Mutating a minibinder against a nucleotidyltransferase domain

The target is a polymerase beta nucleotidyltransferase domain-containing protein from the PVC group of bacteria, possibly just one domain of it: MDDLSDIIERLVESEVDFVLVGGLAAVTHGSSMTTQDIDICCDFSSKNLLRIQAALAGLHPVHRMTTHQVPLELTETNSQALKNLYLDTDWGQLDCLGEILGLGSFEEVKQRSETIVLDGMECLILRIDALITAKEAMSRPKDIETIKQLKAIQRENT

The starting binder is a helical miniprotein of 92 residues: DEEEEKEERKAFVEQFIEELEELIDELEEEEDEEIAEKLRELLEDFKDGKLSPSELAEALEKLRKESTSSKAFNEVYRAMMALVGYFLPGGF

Here is the predicted structure of the unmutated complex.
């Protein structure tokens, strides 16, 4: 948890434009699931992706989907066609998504987010209703219990 | 534009070519020269912009369904599908 919060702090300090999603967002809303990974939705402009790379300086980020541990080495040119970024770092896994199934583009995701304070800093988190919508759209058996938990939390907060 | 997008994709893909060619070489040595050649052609076509990410994913899935799954084939398949995953919408 401390390492995950430290990655988020790096992203905020580097002025990355992002929304916290996935398992960490669910836990932040009160889900009892465990997570060791950070998922964000973010603007996939080369400028924002290069800010992500700068935020991870010294953490030895590599593309996690390869066996050869290819280092993260983005340029303006090679970053412009990307829609996702899947990384391992010294402080944990970071997945960056440009769109969210069931929600749409980063701009649409931002409009369905809210500000939270995490370790004294402000960042955006996907609202609980949008998180439920996205998980239902993915239709994965592993998400059934988390969806039930999130719906129960949503009812208590109203 | 479409030509600019293909150039940008190629620049990213080139970072992974050595790993993918090594995996395909291992497949050729251990299993099936014909499948290895098909995978090389798909990789080259994708790198050169002759296949879109969606087209590569479809071709890889067709090969998976037509072949007898082996450990070596599954390693190449997973690596190439992971590469495709950078260019198609994802999920969390």
């Amino acid at each position: 948890m401390d390492d995950l919060s430290d990655i988020i702090e790096r992203l905020v300090e580097s002025e990355v434009d992002f929304v916290l999603v996935g398992g960490l967002a669910a836990v932040t809303h009160g889900s009892s699931m465990t997570t060791q990974d950070i998922d964000i939705c973010c603007d996939f402009s080369s400028k924002n992706l290069l800010r992500i790379q700068a935020a991870l300086a010294g953490l030895h980020p590599v593309h996690r989907m390869t066996t050869h541990q290819v280092p993260l080495e983005l340029t303006e040119t090679n970053s412009q066609a990307l829609k996702n970024l899947y990384l391992d770092t010294d402080w944990g896994q970071l997945d960056c998504l440009g769109e969210i199934l069931g929600l749409g583009s980063f701009e649409e995701v931002k409009q369905r987010s809210e500000t939270i304070v995490l370790d004294g800093m402000e960042c955006l988190i996907l609202r609980i209703d949008a998180l439920i919508t996205a998980k239902e759209a993915m239709s994965r058996p592993k998400d059934i219990e988390t969806i039930k938990q999130l719906k129960a939390i949503q009812r208590e907060n109203t | 534009d479409e030509e600019e997008e293909k150039e940008e994709r190629k620049a990213f893909v080139e970072q992974f070519i050595e790993e993918l060619e090594e995996l395909i070489d291992e497949l050729e040595e251990e299993e099936d020269e014909e499948i290895a050649e098909k995978l090389r052609e798909l990789l080259e076509d994708f790198k050169d912009g002759k296949l879109s990410p969606s087209e590569l994913a479809e071709a890889l899935e067709k090969l998976r369904k037509e072949s007898t799954s082996s450990k070596a084939f599954n390693e190449v398949y997973r690596a190439m599908m992971a590469l495709v995953g950078y260019f198609l919408p994802g999920g969390f």

The site is mostly loop. Binder helix 1 lies along the target's stretch from H63 to L82, with binder F12 and F16 both against target H63. The end of helix 4 meets the target strand N84 to Y86, and the binder's tail reaches toward target L97, I100 and M138.

All structures and outcomes here are computed, and none has been tested by experiment. Each design is made from the best one so far, called the reference, and compared with it. Mutations always refer to the binder.

We begin with E7K and F92Q, and the modelled interface deteriorates. Position 7, in helix 1, makes no lasting contact with either side chain. At the tip of the tail, F92 sits in a largely hydrophobic pocket that includes target V21, L97, I100, L131, A134 and M138. Glutamine stays there and hydrogen bonds to the backbone of target G22, but loses its packing on L131, A134, K135 and M138. That may be the cost in this setting, although the charge reversal at 7 cannot be ruled out.

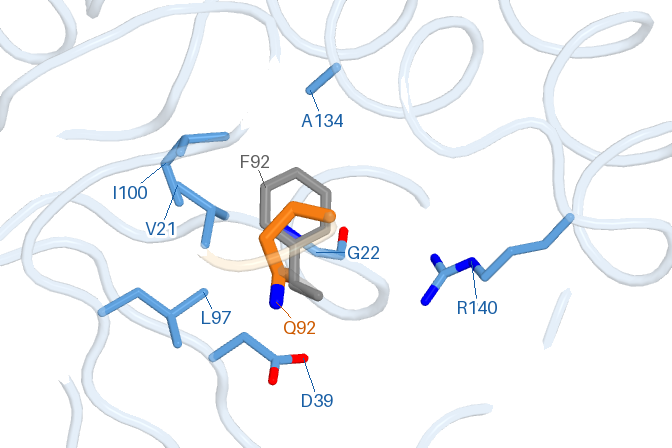
F92Q near target V21, G22, L97, I100 and A134, with the old side chain in gray, the new one in orange and target residues in blue. These views use one predicted model apiece and draw its polar contacts as dashes; only those that persist from model to model count as bonds in the text.

With P89Y, the design is expected to be a much weaker binder. P89, in the tail, only grazes target K83, N84 and E99, yet the tyrosine variant cannot be placed reliably on the target. Proline restricts the backbone, so it may help steer the tail, or there may simply be no room for a large ring.

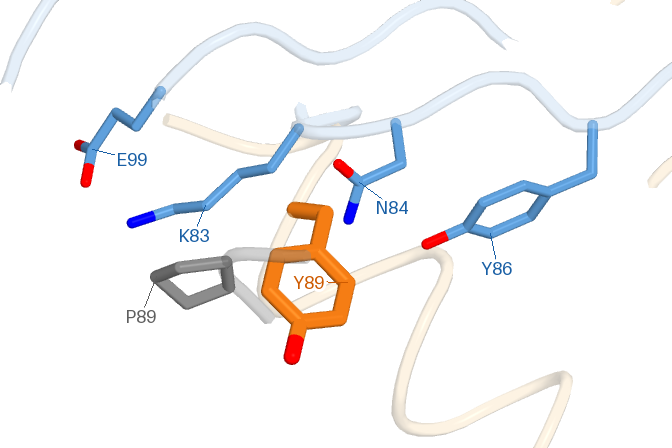
P89Y overlaid on the reference pose, beside target K83, N84, Y86 and E99.

Combining Y86I, F87W and P89L makes the modelled interface deteriorate sharply, leaving no trustworthy pose. In the reference, binder Y86 at the end of helix 4 hydrogen bonds to target H63, packs against M65, L82 and L85, and pairs its backbone with K83 and N84. Isoleucine has neither its ring nor its hydroxyl. Tryptophan also adds bulk where F87 rests on target A81 and L82, and the proline is gone again, so any of the three could be responsible.

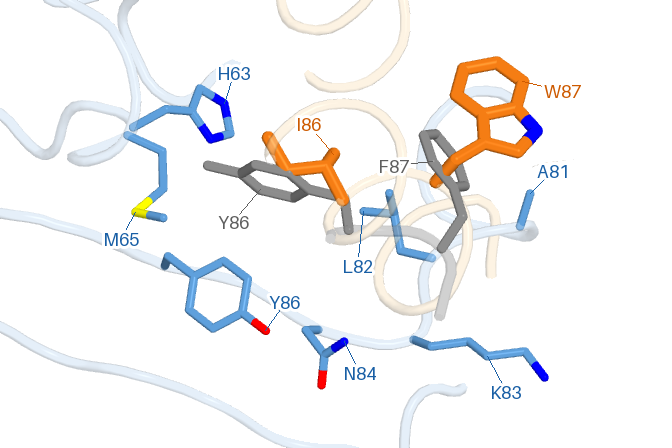
Y86I and F87W overlaid on the reference pose, among target H63, M65, A81, L82 and N84.

F16M, E22D and F92G together give what is expected to be a far weaker binder, with no dependable placement. Methionine replaces a flat ring lying on target H63, T66 and V70, aspartate shortens a helix 1 side chain that hardly reaches target H68, and glycine leaves nothing to fill the tail's pocket. Losing two aromatic contacts at once is a plausible cause.

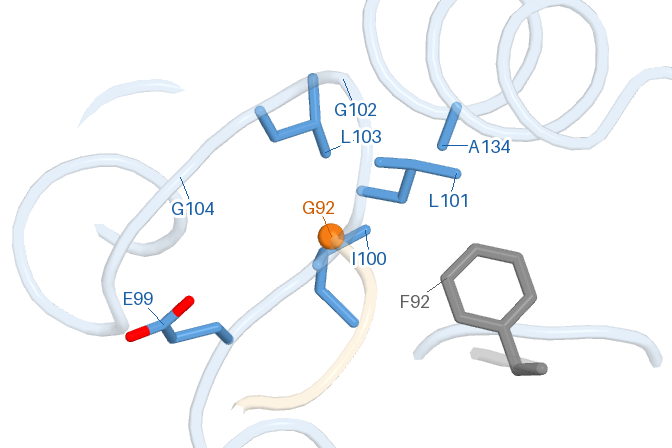
F92G overlaid on the reference pose, near target E99, I100, L101 and A134.

Next come E8A and G91P, and the modelled interface improves. Alanine, which suits a helix, packs on target Q80 just as the glutamate did. In the tail, G91 only brushed the target, whereas proline packs on L101 and M138 and probably stiffens the chain. Binder F12 also picks up target L74, while F92 lets go of D39 and K135. The credit cannot be divided, and both mutations enter the reference.

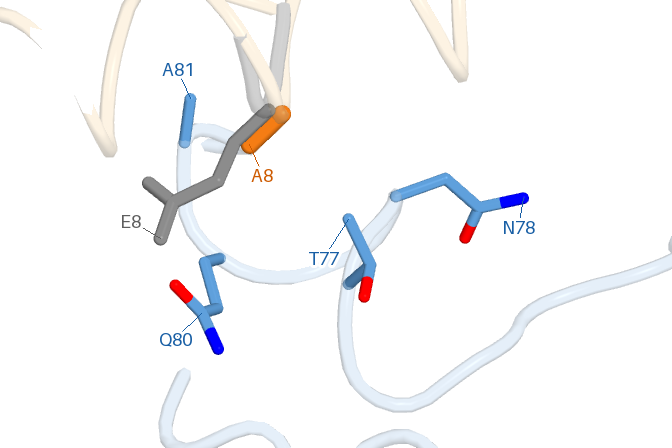
E8A beside target T77, N78, Q80 and A81.

A design with E19Q, Y86W and F92Y is expected to bind much more weakly, and its position on the target becomes uncertain. The changes look conservative, but each alters a contact. Glutamine removes the charge from a helix 1 residue that hydrogen bonds to target T67. Tryptophan enlarges binder Y86 and drops its hydroxyl, and tyrosine brings a polar group to the hydrophobic pocket around F92. Their effects cannot be separated.

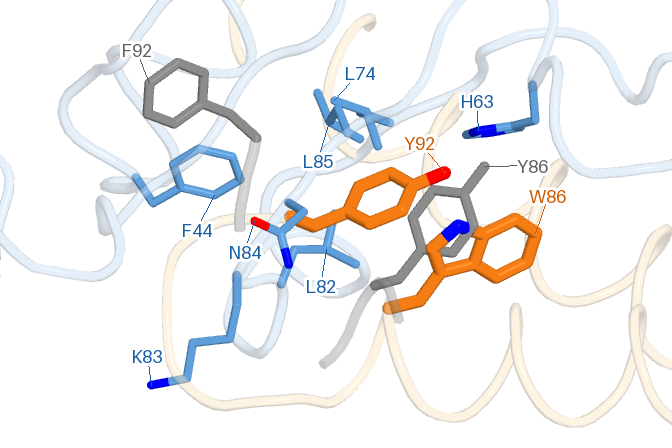
F92Y and Y86W overlaid on the reference pose, with target H63, L74, L82, K83, N84 and L85.

Pairing E19G with F92Q yields what is expected to be a stronger binder. Glycine gives up the hydrogen bonds to target T67 and scarcely meets H68, while Q92 keeps only the packing on target L97. The one gain is a hydrogen bond from binder Y86 to the backbone of target Y86, so the contacts do not really explain the result. F92Q was part of a less favorable design earlier, but here it has a different partner mutation and P91 next door. Both mutations are carried forward.

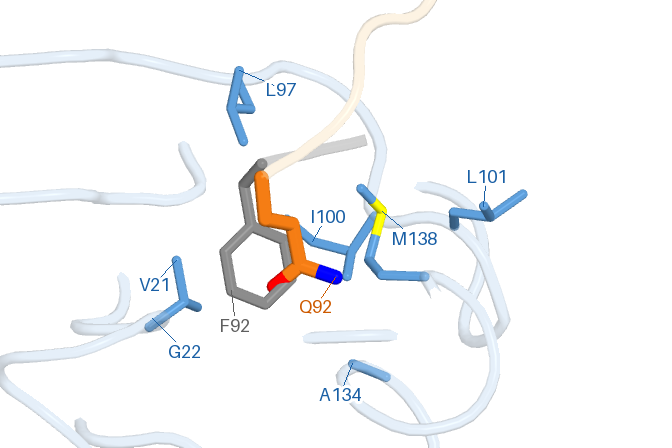
F92Q with target V21, G22, L97, I100, L101, A134 and M138.

After Q15K and F16I, the modelled interface deteriorates badly and no convincing complex forms. Q15 lies at the edge of the helix 1 contact, lightly touching target V70, P71, E73 and N78. A lysine near E73 might look attractive, but it arrives with a branched isoleucine that may cover target H63, T66 and V70 less well than a flat ring.

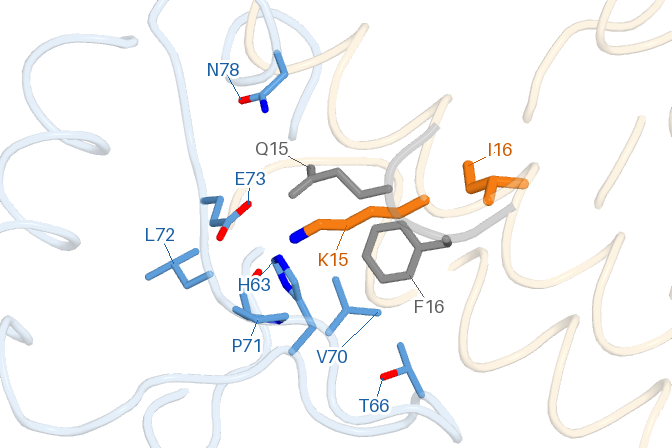
F16I and Q15K overlaid on the reference pose, near target H63, T66, V70, E73 and N78.

The combination of A11L, E22Q and F87L is expected to be a far weaker binder. In the reference, A11 packs on target N78, E22 hydrogen bonds to H68, and F87 rests on A81 and L82. The binder now shifts, none of the replacements holds a consistent contact, and binder F12 loses target L74. Leucine may be too big at 11 or too small at 87, and the lost charge at 22 could also matter.

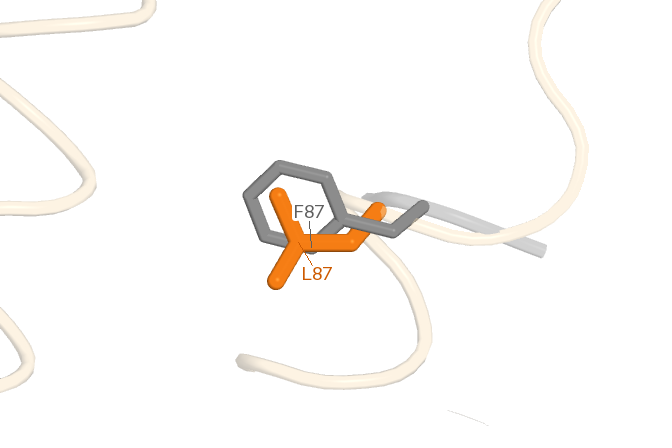
F87L with the earlier binder overlaid on the new pose, and no target residue near enough to draw.

On its own, F16H makes the modelled interface deteriorate. Histidine keeps the packing on target H63, T66 and V70 and adds a hydrogen bond to T66. Binder Q15 also bonds to the backbone of target E73, while binder F12 loses target N78. In this background, the new hydrogen bonds apparently do not pay for a smaller, more polar ring.

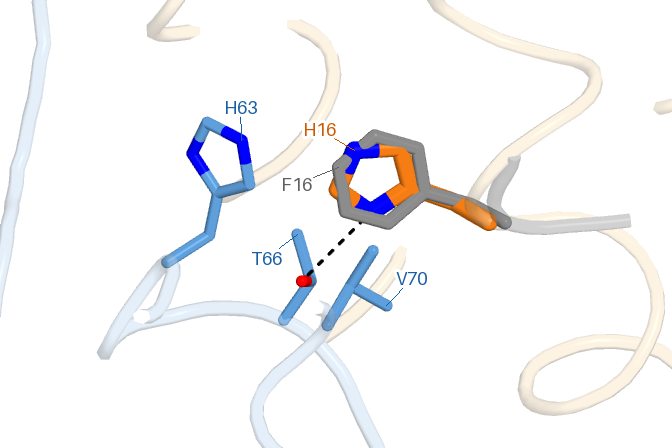
F16H against target H63, T66 and V70.

G85S leaves the modelled interface essentially unchanged. This position in helix 4 hydrogen bonds to target N84 through its backbone, which serine does as readily as glycine. The reference stays as it is.

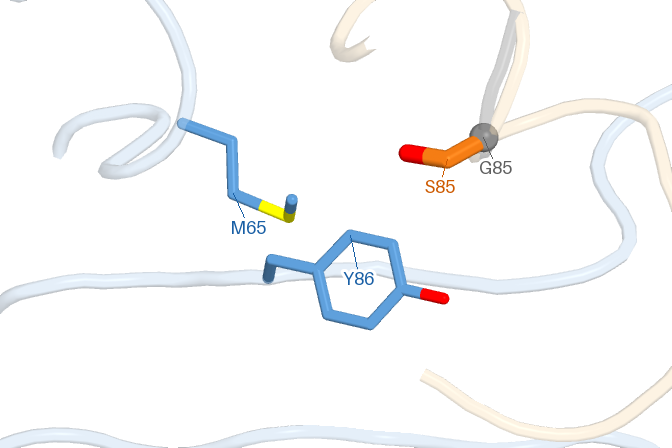
G85S near target M65 and Y86.

G85Y, too, is expected to bind about as well as the reference and is not kept. The backbone bond to target N84 survives, and the ring adds packing on target Y86 with no evident benefit. Position 85 seems to contribute through its main chain, with room for small and large side chains alike.

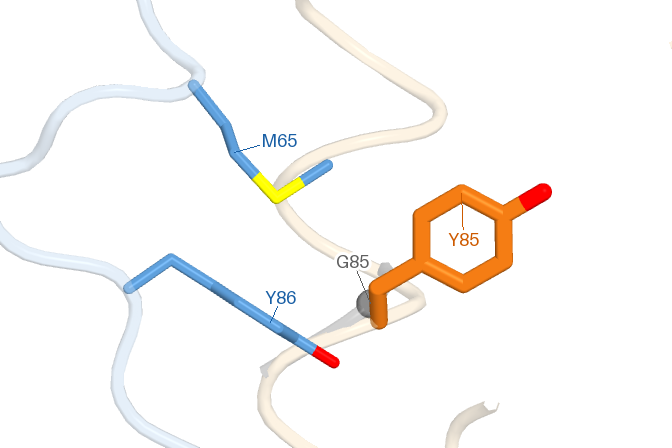
G85Y beside target M65 and Y86.

With F12H, the modelled interface deteriorates severely and the binder has no reliable pose. F12 nestles among target H63, L74, N78 and L82. The two leucines make this a greasy patch, where histidine would probably bury polar atoms without good partners. The same substitution cost less at 16, where target T66 offers a hydrogen bond.

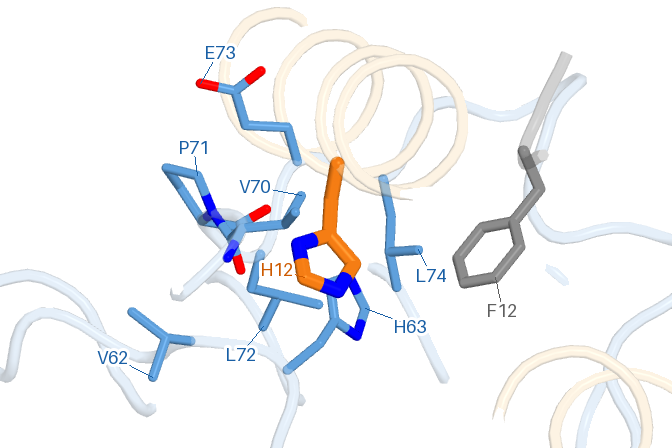
F12H overlaid on the reference pose, among target H63, V70, P71, L72 and L74.

E75Q with P91Y produces what is expected to be a much weaker binder, again without a credible placement. E75, in helix 4, has no stable contact with the target, whereas P91 packs on target M138. That makes the swap of a compact, rigid proline for a bulky tyrosine the likelier cause, although it is not tried alone.

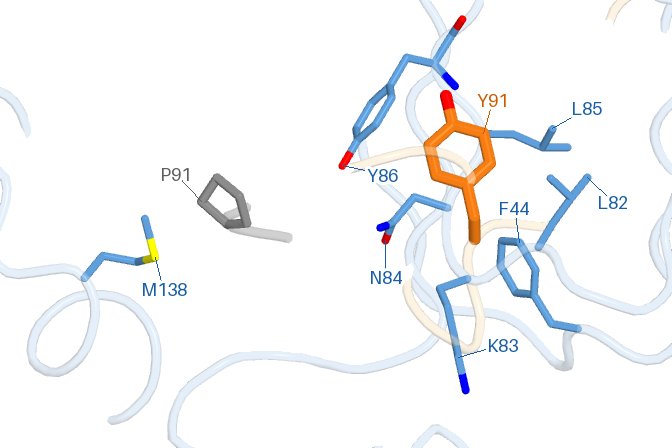
P91Y overlaid on the reference pose, with target L82, K83, N84, L85, Y86 and M138.

A82G follows, and the modelled interface improves. The alanine in helix 4 packed on target M65, which glycine only skims, and binder Y86 loses its packing on target L82. These losses do not account for the gain, and glycine usually destabilizes a helix. Perhaps removing the methyl group lets the helix settle more comfortably beside M65. G82 joins the reference.

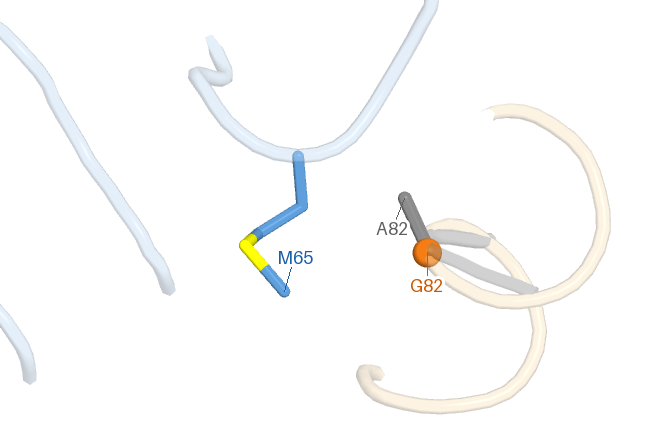
A82G next to target M65.

Bringing together F16H, L23D and G85S gives what is expected to be a stronger binder, and all three are kept. L23 in helix 1 hardly reached target T67, but aspartate hydrogen bonds to both T67 and H68, a good match for this polar loop. The backbone of binder G19 now bonds to target H68 as well. H16 repeats its earlier pattern, with a bond to target T66, binder Q15 reaching E73 and binder F12 losing N78. S85 keeps the backbone bond to target N84. Since F16H alone was unfavorable and G85S neutral, L23D is the likeliest source of the gain, though those tests preceded A82G and the mutations may work together.

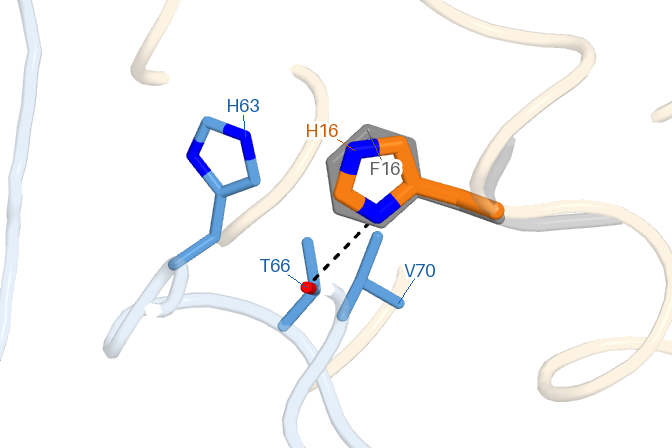
F16H with target H63, T66 and V70.

This last design is the best overall. It carries E8A, F16H, E19G, L23D, A82G, G85S, G91P and F92Q, has a confidently modelled interface, and is expected to be a much stronger binder than the start: DEEEEKEARKAFVEQHIEGLEEDIDELEEEEDEEIAEKLRELLEDFKDGKLSPSELAEALEKLRKESTSSKAFNEVYRAMMGLVSYFLPGPQ

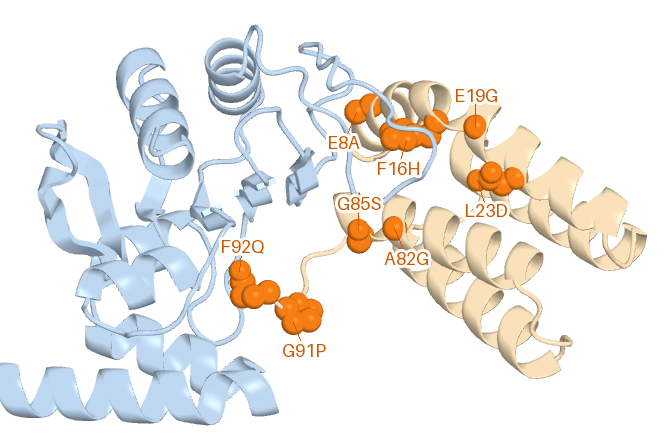
The whole final complex, with the target in pale blue, the binder in pale orange and side chains that differ from the start as orange spheres.

For this target, the predictions favor a hydrophobic ring at binder position 12, set against target H63, L74 and L82. They also favor keeping binder Y86 and F87 at the end of helix 4, where the tyrosine combines packing, a hydrogen bond to target H63 and backbone pairing with K83 and N84. Those two were only changed alongside other residues, so the case for them is less direct.

Along the target's T66 to H68 loop, the preferred arrangement is a flat ring at binder 16, glycine at 19 and aspartate at 23, with histidine at 16 coming out ahead only in the design that also has D23. Small residues appear to suit 8, 11 and 82, while 85 takes glycine, serine or tyrosine. In the tail, the models favor prolines at 89 and 91, and can accommodate glutamine at 92. The main things to avoid are a polar ring at 12, bulky replacements for the tail prolines, and assuming that more contacts mean stronger predicted binding.